Our target was a leucine rich repeat variant protein from Bifidobacterium myosotis, possibly a single domain of it. The site was a largely helical surface where hydrophobic patches lay among charged side chains.

Target sequence: MDDWYARLTALEGGDVGPTDAAFDRSGVVRARAASMPGLPRAVVARLADDPDVNVRCRVARRPDLSEAILDDLAWDESPAVRRVVAARTDLPARAVERLRCDVDADVLDAIGEPFRAAAIRALDVPVDPRAGERRWPF

The starting binder, an 86-residue minibinder: RRRRRRRRRRKRRFIRRLMRRAREALKSLKARFEAAEDGGSTRDERAALERLYEAIKEMLGELDRHQVELLLDYAGDDDDDDDDDD

The predicted pose of the binder on its target:
Amino acid sequence: MDDWYARLTALEGGDVGPTDAAFDRSGVVRARAASMPGLPRAVVARLADDPDVNVRCRVARRPDLSEAILDDLAWDESPAVRRVVAARTDLPARAVERLRCDVDADVLDAIGEPFRAAAIRALDVPVDPRAGERRWPF
Amino acid sequence: RRRRRRRRRRKRRFIRRLMRRAREALKSLKARFEAAEDGGSTRDERAALERLYEAIKEMLGELDRHQVELLLDYAGDDDDDDDDDD
């Protein structure tokens, strides 16, 4: 059994630094490290490409992201990551334009495309002959 | 390198999935529009379906432009047309 809890406790207590924890084998420990200040830029960039979606979500909330990292995260395969990115106010124009054409309705709401969001949500509900009109935003 | 190449592949697969979903959405909306026309839907309901269709069509066109931009950005020597994708 992997004892990630003990390593997480050590990180929270300051016995382990976030840079070391960013290389931990547990995504839980890496995710906590990703939310902490003091990480070198190279470590943040590595965590932005982490296989664990929770780690990438924590990176996406950081205030110190370069435009290159923000652009990459706007193309993240997980809608959870893209939703966090779409809520930011410091996005480069390329990232904004990409997120405006997303297929996730919450991403579209966050980036300021409520009509596109409504269109996507309308398509996620199966057609019901007796109730079809009630599913439309009009 | 490997990391950059893997990132490029993931983005291409993701764009393909987005475009496929948008095309499926267009087909679904067109079918709903045709069914609503035959089923006695109101003018307002048909107008709403048409607006949704046009919104998705616009998104598909913008996504196609982004696909071209992505290819130009990654037009290095890492072309690998035979990579497996699901």
């Amino acid at each position: 059994m992997d004892d990630w809890y003990a390593r997480l406790t050590a990180l929270e207590g300051g016995d382990v630094g976030p840079t070391d924890a960013a290389f931990d084998r547990s995504g839980v420990v890496r995710a906590r490290a990703a939310s902490m200040p003091g990480l070198p830029r190279a470590v943040v960039a590595r965590l932005a490409d982490d296989p664990d979606v929770n780690v990438r979500c924590r990176v996406a909330r950081r205030p110190d992201l370069s435009e290159a990292i923000l652009d990459d995260l706007a193309w993240d395969e997980s809608p959870a990551v893209r939703r966090v990115v779409a809520a930011r106010t410091d996005l480069p124009a390329r990232a904004v334009e990409r997120l405006r054409c997303d297929v996730d309705a919450d991403v579209l709401d966050a980036i300021g495309e409520p009509f596109r969001a409504a269109a996507i949500r309308a398509l996620d509900v199966p057609v019901d002959p007796r109730a079809g009109e009630r599913r439309w935003p009009f | 390198r490997r990391r950059r190449r893997r990132r490029r592949r993931r983005k291409r697969r993701f764009i393909r999935r987005l475009m496929r979903r948008a095309r499926e959405a267009l087909k679904s909306l067109k079918a709903r529009f045709e069914a609503a026309e035959d089923g006695g839907s109101t003018r307002d309901e048909r107008a709403a379906l048409e607006r949704l269709y046009e919104a998705i069509k616009e998104m598909l066109g913008e996504l196609d432009r982004h696909q071209v931009e992505l290819l130009l950005d990654y037009a290095g020597d890492d072309d690998d047309d035979d990579d497996d994708d699901d």

The binder laid two helices across this site, reaching from the target's Trp75, past Cys101 and Val103, to Phe115 and Trp136. Every structure and outcome here was a computed prediction, and none was tested experimentally. A script chose the mutations, and each variant was built on the running best and compared with it.

## Variant 1: position 62

Put simply, p.Glu62Gln left the binder predicted to stick about as tightly as before. In the second helix, Glu62 had packed against the target's Cys101 and formed a salt bridge with its Arg116. Glutamine removed the charge, but the variant could not be placed reliably, so the tie was hard to interpret. We kept the starting design.

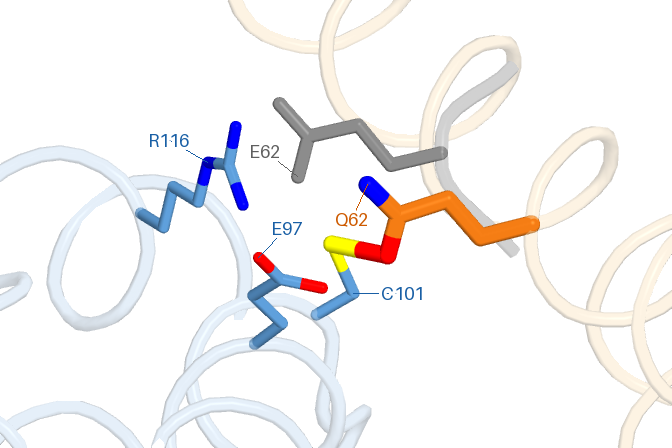
Binder mutation p.Glu62Gln near target Glu97, Cys101 and Arg116, with the old side chain gray, the new one orange and target residues blue. Only one of the repeated predictions is pictured each time, with dashes for its possible hydrogen bonds; the description keeps to bonds found in a majority of the models.

## Variant 2: positions 45 and 58

According to the prediction, p.Glu45Lys/p.Glu58Asp made the binder worse at holding the target. Both sat in the second helix, where Glu45 had no stable contact and Glu58 paired with the target's Arg116. The shorter aspartate may have struggled to reach, but the docking was uncertain and neither mutation was isolated. Both were dropped.

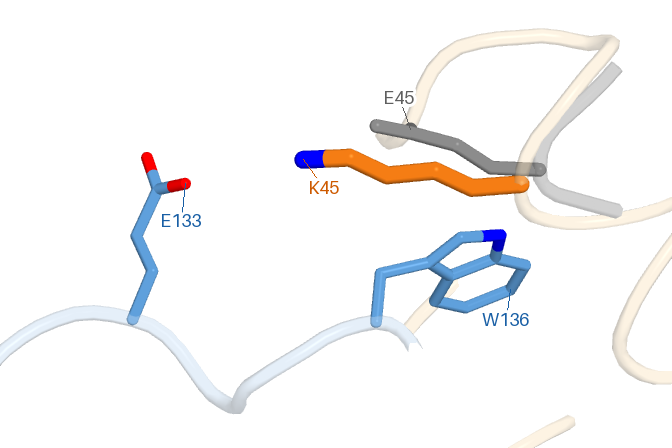
Binder mutation p.Glu45Lys near target Glu133 and Trp136.

## Variant 3: position 59

The mutation p.Met59Ser rendered the binder less potent in predicted binding, and was discarded. In the second helix, Met59 had rested against the target's Cys101 and Arg116. Serine offered much less hydrophobic surface, although without a trustworthy bound structure the cause stayed open.

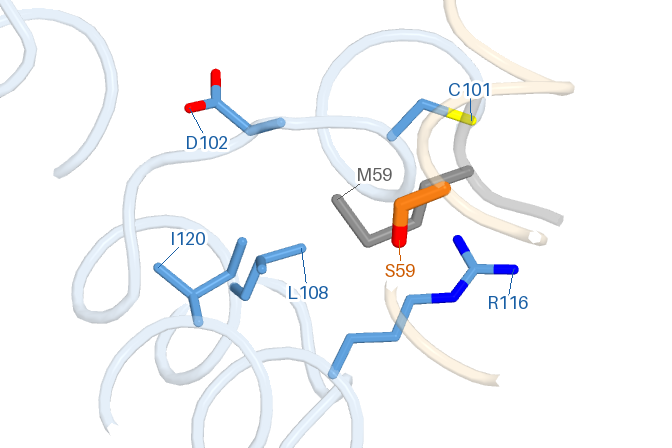
Binder mutation p.Met59Ser among target Cys101, Asp102, Leu108, Arg116 and Ile120.

## Variant 4: positions 48 and 63

With p.Ala48Ile/p.Leu63Glu, the binder was predicted to stick less tightly. Along the second helix, Ala48 had only grazed the target's Phe138, while Leu63 had packed against its Cys101. Putting a charge into that nonpolar contact could have been costly, but no dependable arrangement emerged to show it. Neither mutation was kept.

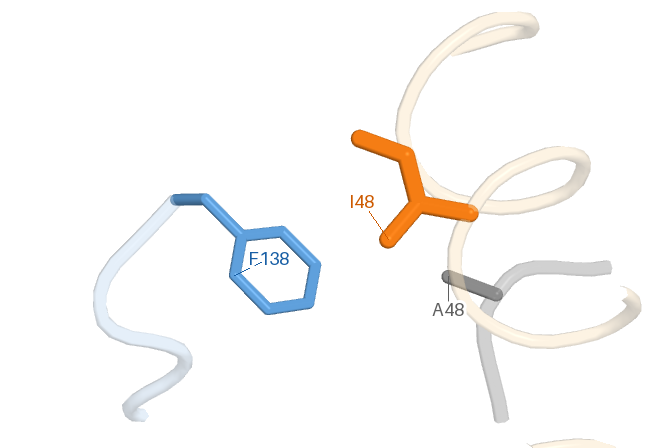
Binder mutation p.Ala48Ile beside target Phe138.

## Variant 5: position 52

The prediction was that p.Leu52Met made the binder better at holding the target. This second-helix residue went from touching the target's Phe115, Ala119 and Trp136 to lying against Ala119 and Ala122. Elsewhere, binder Leu63 and Leu70 reached the target's Trp75, and binder Arg3 met its Arg46. Flexible, unbranched methionine perhaps let the helix settle more comfortably. This became the running best.

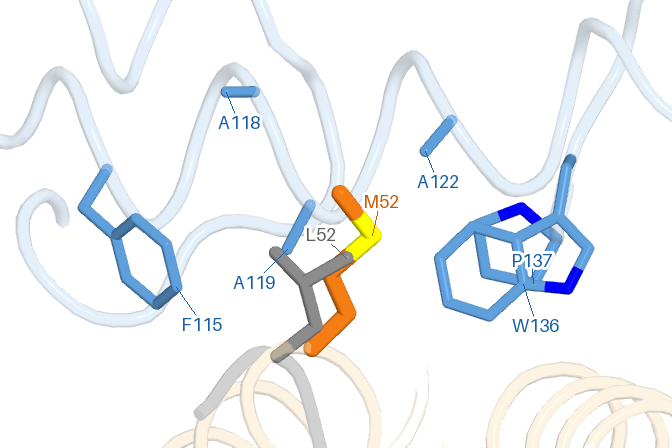
Binder mutation p.Leu52Met among target Phe115, Ala118, Ala119, Ala122, Trp136 and Pro137.

## Variant 6: positions 29 and 51

Relative to the running best, p.Leu29Ile/p.Arg51Glu lowered the predicted binding potency. First-helix residue 29 still touched the target's Leu123, and second-helix residue 51 its Phe115, so these contacts explained little. Among other changes, binder His66 lost its hydrogen bond to the backbone of target Glu97. We set the pair aside.

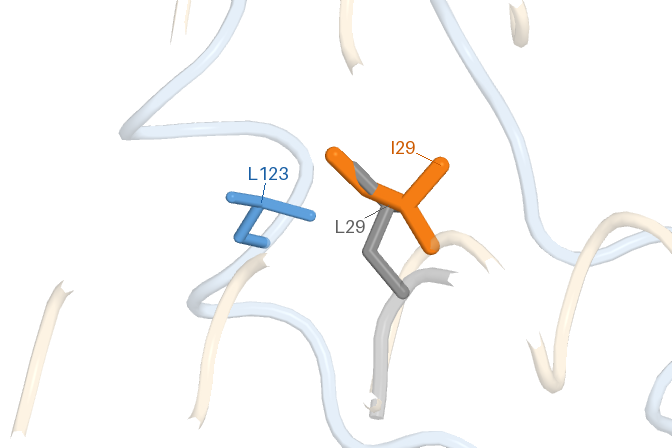
Binder mutation p.Leu29Ile beside target Leu123.

## Variant 7: position 59

Put simply, p.Met59Ser, now alongside Met52, left the binder expected to stick about as before. Methionine had packed against the target's Cys101, Leu108, Arg116 and Ile120. As the binder shifted, serine kept Cys101 and hydrogen-bonded to Arg116, possibly offsetting the lost packing. The cost seen in variant 3 thus seemed to depend on the background. The running best stood.

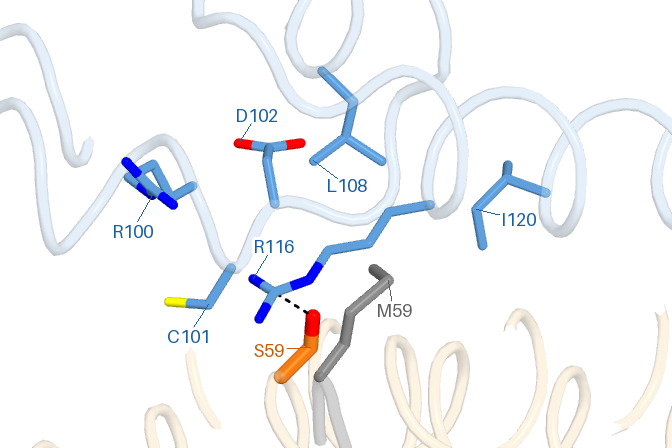
Binder mutation p.Met59Ser among target Arg100, Cys101, Asp102, Leu108, Arg116 and Ile120.

## Variant 8: positions 56 and 63

According to the prediction, p.Ile56Phe/p.Leu63Tyr weakened the binder's hold. On the second helix, Ile56 had fitted against the target's Ala119, Ile120 and Leu123, and Leu63 against its Trp75 and Cys101. Aromatic rings may have crowded these spots, though the variant's placement was too uncertain to tell. Both mutations were dropped.

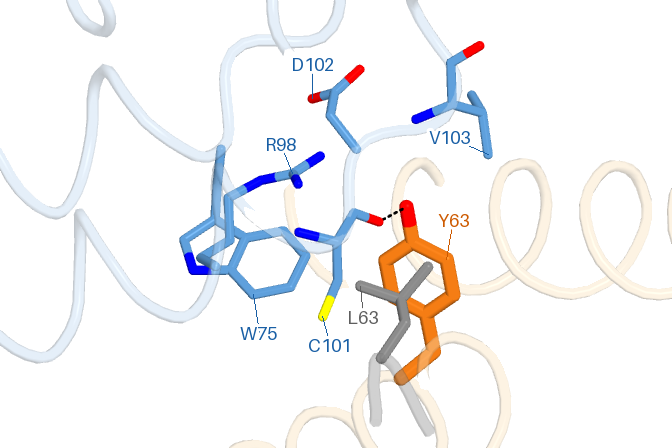
Binder mutation p.Leu63Tyr among target Trp75, Arg98, Cys101, Asp102 and Val103.

## Variant 9: position 18

The mutation p.Leu18Glu rendered the binder less potent in modelled binding. Like the leucine, this first-helix glutamate packed against the target's Val103, but it brought a negative charge close to the target's Asp102. With no salt bridge to compensate, repulsion was a plausible cause. Binder Ile56 also lost touch with target Ala119. Leucine stayed.

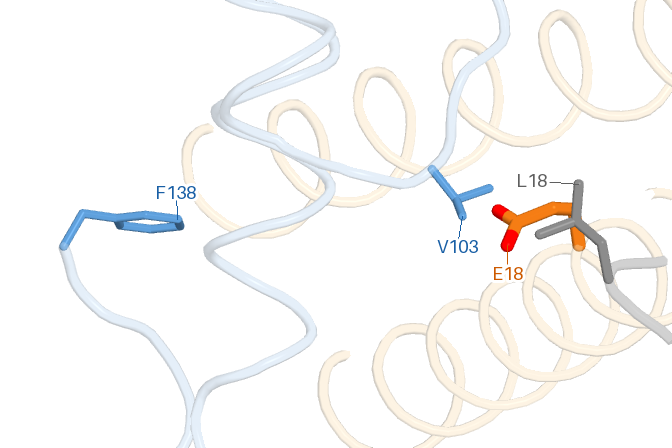
Binder mutation p.Leu18Glu with target Val103 and Phe138.

## Variant 10: positions 59 and 67

With p.Met59Ser/p.Gln67Arg, the binder was predicted to stick more tightly. Ser59 again touched the target's Cys101 and hydrogen-bonded to its Arg116. Further along the second helix, Gln67 had brushed the target's Trp75, whereas Arg67 found no lasting partner. Since serine alone had tied on this background, the arginine apparently mattered, for reasons the contacts did not reveal. Both entered the running best.

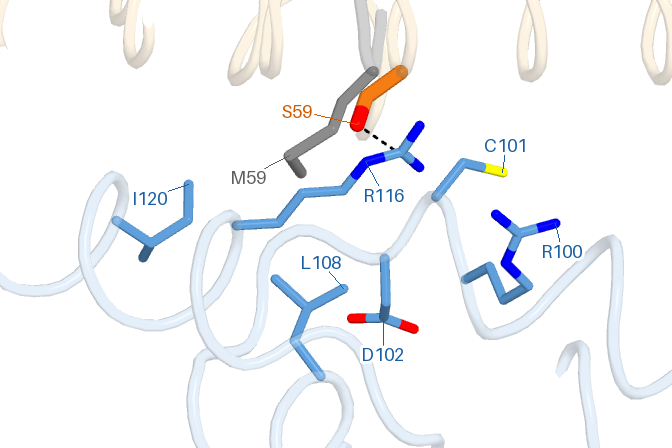
Binder mutation p.Met59Ser among target Arg100, Cys101, Asp102, Leu108, Arg116 and Ile120.

## Variant 11: positions 17 and 35

In the prediction, p.Arg17Leu/p.Ala35Leu made the binder worse at holding the target. In the first helix, Arg17 had lightly touched the target's Glu77, while Ala35 had no steady partner. Neither leucine found one, and binder Phe14 lost contact with target Asp76. Exposed hydrophobic side chains may have been unhelpful, and neither was retained.

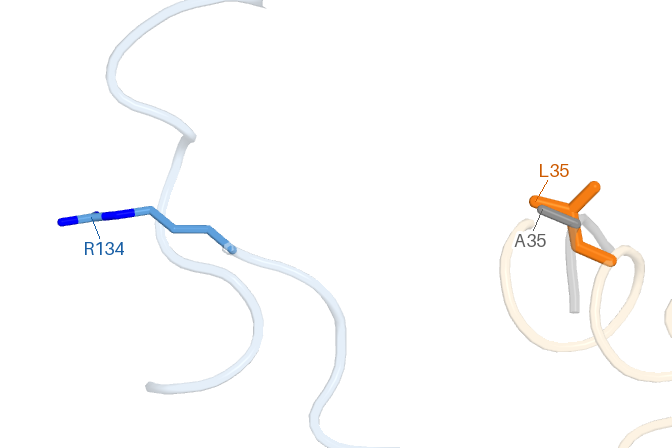
Binder mutation p.Ala35Leu near target Arg134.

## Variant 12: position 18

On this running best, p.Leu18Glu rendered the binder far less potent in predicted binding. Leucine had covered the target's Val103, and with glutamate the model settled on no convincing complex. An uncompensated charge near the target's Asp102 might again have been responsible. The mutation was rejected.

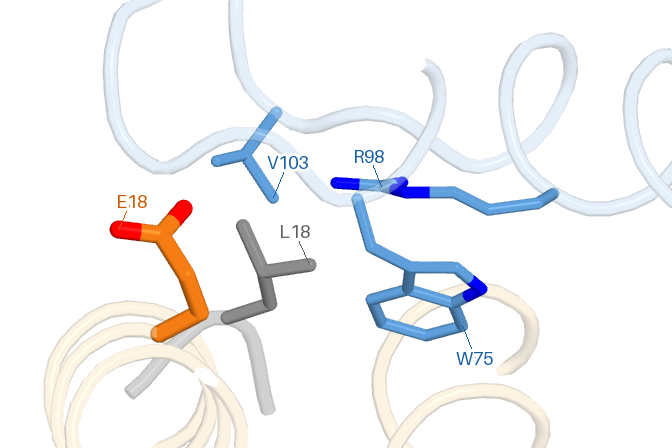
Binder mutation p.Leu18Glu near target Trp75, Arg98 and Val103.

## Variant 13: positions 35 and 58

Put simply, p.Ala35Asp/p.Glu58Ile made the binder stick far less tightly in the model. Residue 35 made no steady contact either way. Ile58 only skimmed the target's Arg116, where glutamate had formed a salt bridge, and binder Arg32 lost its hydrogen bond to the backbone of target Val125. The missing charge pair was the likeliest explanation, though the mutations were not separated. Both were discarded.

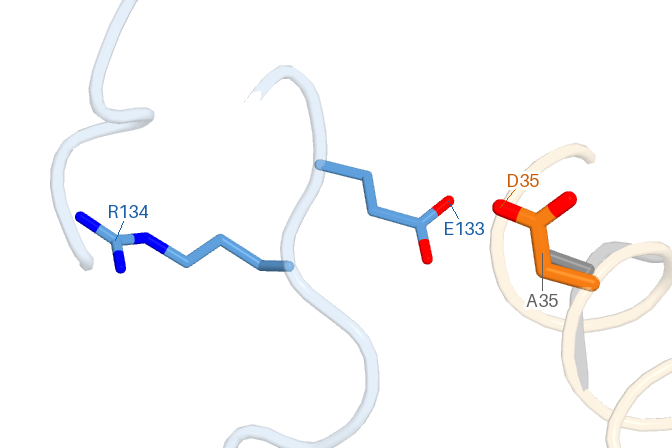
Binder mutation p.Ala35Asp near target Glu133 and Arg134.

## Variant 14: positions 45 and 62

According to the prediction, p.Glu45Asp/p.Glu62Asp made the binder no better or worse at holding the target. Asp45 came into faint contact with the target's Glu133. Asp62 kept the target's Cys101 but gave up the salt bridge with its Arg116. Together with variant 1, this suggested that the bridge from position 62 was dispensable. The running best was unchanged.

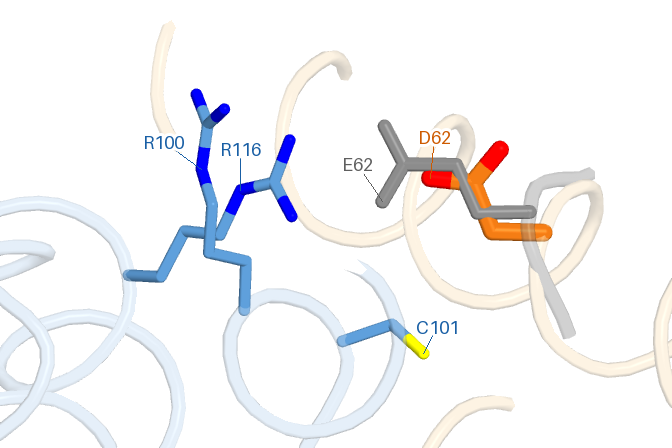
Binder mutation p.Glu62Asp near target Arg100, Cys101 and Arg116.

## Variant 15: positions 14 and 70

The pair p.Phe14Leu/p.Leu70Ile rendered the binder more potent in predicted binding. In the first helix, the smaller Leu14 kept the target's Trp75 and Arg82 while releasing Asp76 and Glu77. In the second, Ile70 reached Trp75, with which Leu70 had no steady contact at this stage. Binder Arg13 also gained a salt bridge with target Glu77. A closer fit around the tryptophan may have helped, and both mutations joined the running best.

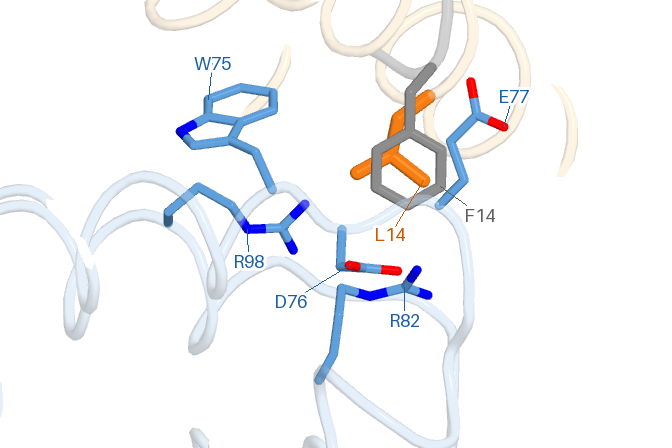
Binder mutation p.Phe14Leu among target Trp75, Asp76, Glu77, Arg82 and Arg98.

## Variant 16: position 57

With p.Lys57Arg, the binder was expected to stick much as before. This second-helix position kept its charge and engaged the target with neither side chain, which probably explained the tie, although binder Glu69 lost a salt bridge with target Arg94. We kept lysine.

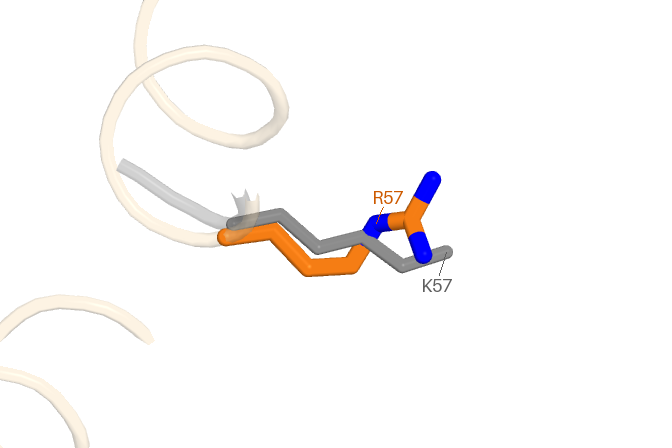
Binder mutation p.Lys57Arg, with no target residue near enough to be drawn.

## Variant 17: positions 28 and 59

The prediction found that p.Ser28Phe/p.Ser59Thr left the binder's hold about the same. First-helix Ser28 had hardly reached the target's Leu123, whereas phenylalanine packed against both Leu123 and Trp136. Thr59 kept the target's Cys101 but lost the hydrogen bond to Arg116, and binder Arg32 lost its hydrogen bonds to the target backbone. Gains and losses may have cancelled, and neither mutation went forward.

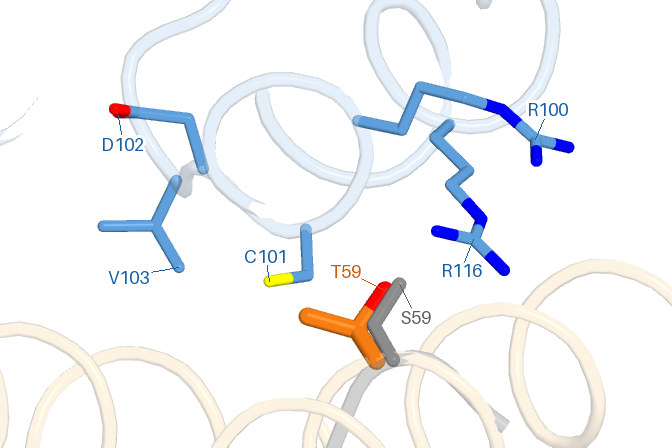
Binder mutation p.Ser59Thr among target Arg100, Cys101, Asp102, Val103 and Arg116.

## Variant 18: positions 18, 51 and 55

Relative to the running best, p.Leu18Glu/p.Arg51Lys/p.Ala55Gly raised the predicted binding potency. Glu18 touched the target's Val103, as leucine had, and again lay near Asp102, but now it formed salt bridges with the target's Arg82 and Arg98. On the second helix, Lys51 preserved the packing against target Phe115, while Gly55 traded its own for a backbone hydrogen bond to target Arg116.

Removing the alanine's methyl group may have let the helix approach differently, and the new bridges may have paid for a charge that had been costly in variants 9 and 12. No mutation could be credited alone, and all three entered the running best.

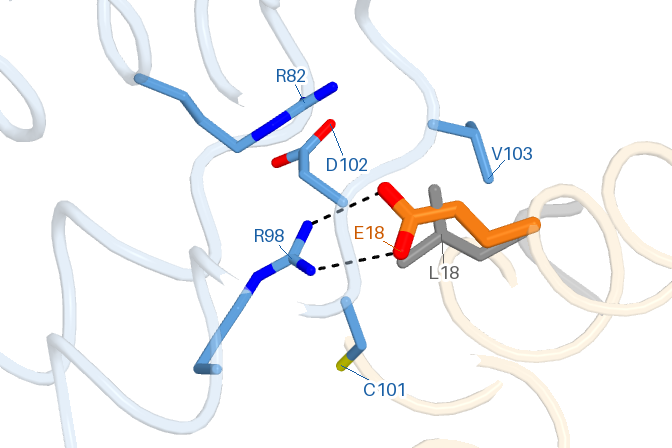
Binder mutation p.Leu18Glu among target Arg82, Arg98, Cys101, Asp102 and Val103.

## Variant 19: positions 32, 56 and 81

Put simply, p.Arg32Glu/p.Ile56Met/p.Asp81Gly left the binder predicted to stick about as tightly as before. First-helix Arg32 had hydrogen-bonded to the backbone of target Ala122 and Val125 and packed against Val127 and Trp136. Glutamate exchanged all this for a salt bridge with target Arg134, perhaps an even trade. Met56 kept isoleucine's contacts with target Arg116, Ala119 and Ile120, and loop residue 81 remained uninvolved. None was adopted.

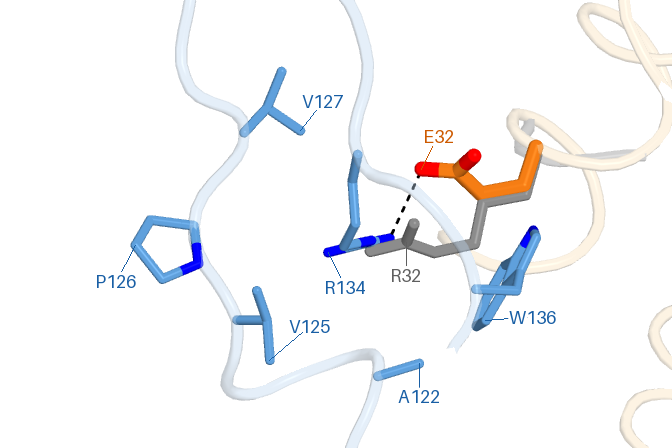
Binder mutation p.Arg32Glu among target Ala122, Val125, Pro126, Val127, Arg134 and Trp136.

## What this target wanted

The best design overall was variant 18, carrying p.Phe14Leu/p.Leu18Glu/p.Arg51Lys/p.Leu52Met/p.Ala55Gly/p.Met59Ser/p.Gln67Arg/p.Leu70Ile. It was predicted to bind far better than the starting design, with a confidently modelled interface.

Final sequence: RRRRRRRRRRKRRLIRREMRRAREALKSLKARFEAAEDGGSTRDERAALEKMYEGIKESLGELDRHRVEILLDYAGDDDDDDDDDD

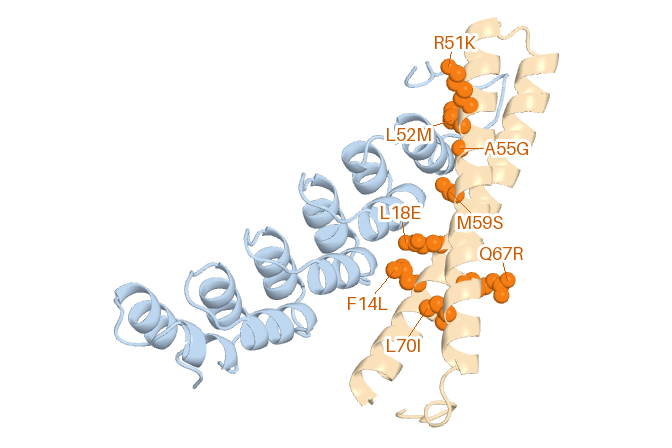
The final complex, with the target pale blue, the binder pale orange and side chains that differ from the start as orange spheres.

The predictions favored nonpolar cover at both ends of the site. Binder Leu14 and Ile15, with Lys11 and His66, surrounded the target's Trp75. At the other end, flexible Met52 lay against the target's Phe115, Ala118, Ala119, Trp136 and Phe138. Between them, aliphatic side chains at binder positions 56 and 63 met the target's Ile120 and Cys101, respectively.

Around the target's Arg116, the predictions favored a glutamate at binder position 58, with small residues at 55 and 59 offering hydrogen bonds, although those two improved the design only in combination with other mutations. Binder positions 32, 57 and 62 appeared more forgiving. Glutamate at 18 was favored only in the setting where it reached the target's Arg82 and Arg98.

Much of the evidence on what to avoid came from combined mutations. With that caution, the predictions argued against aromatic rings at binder positions 56 and 63 together, a charge at 63, shortening or removing the acid at 58, and an acid at 18 left beside the target's Asp102 without a positive partner.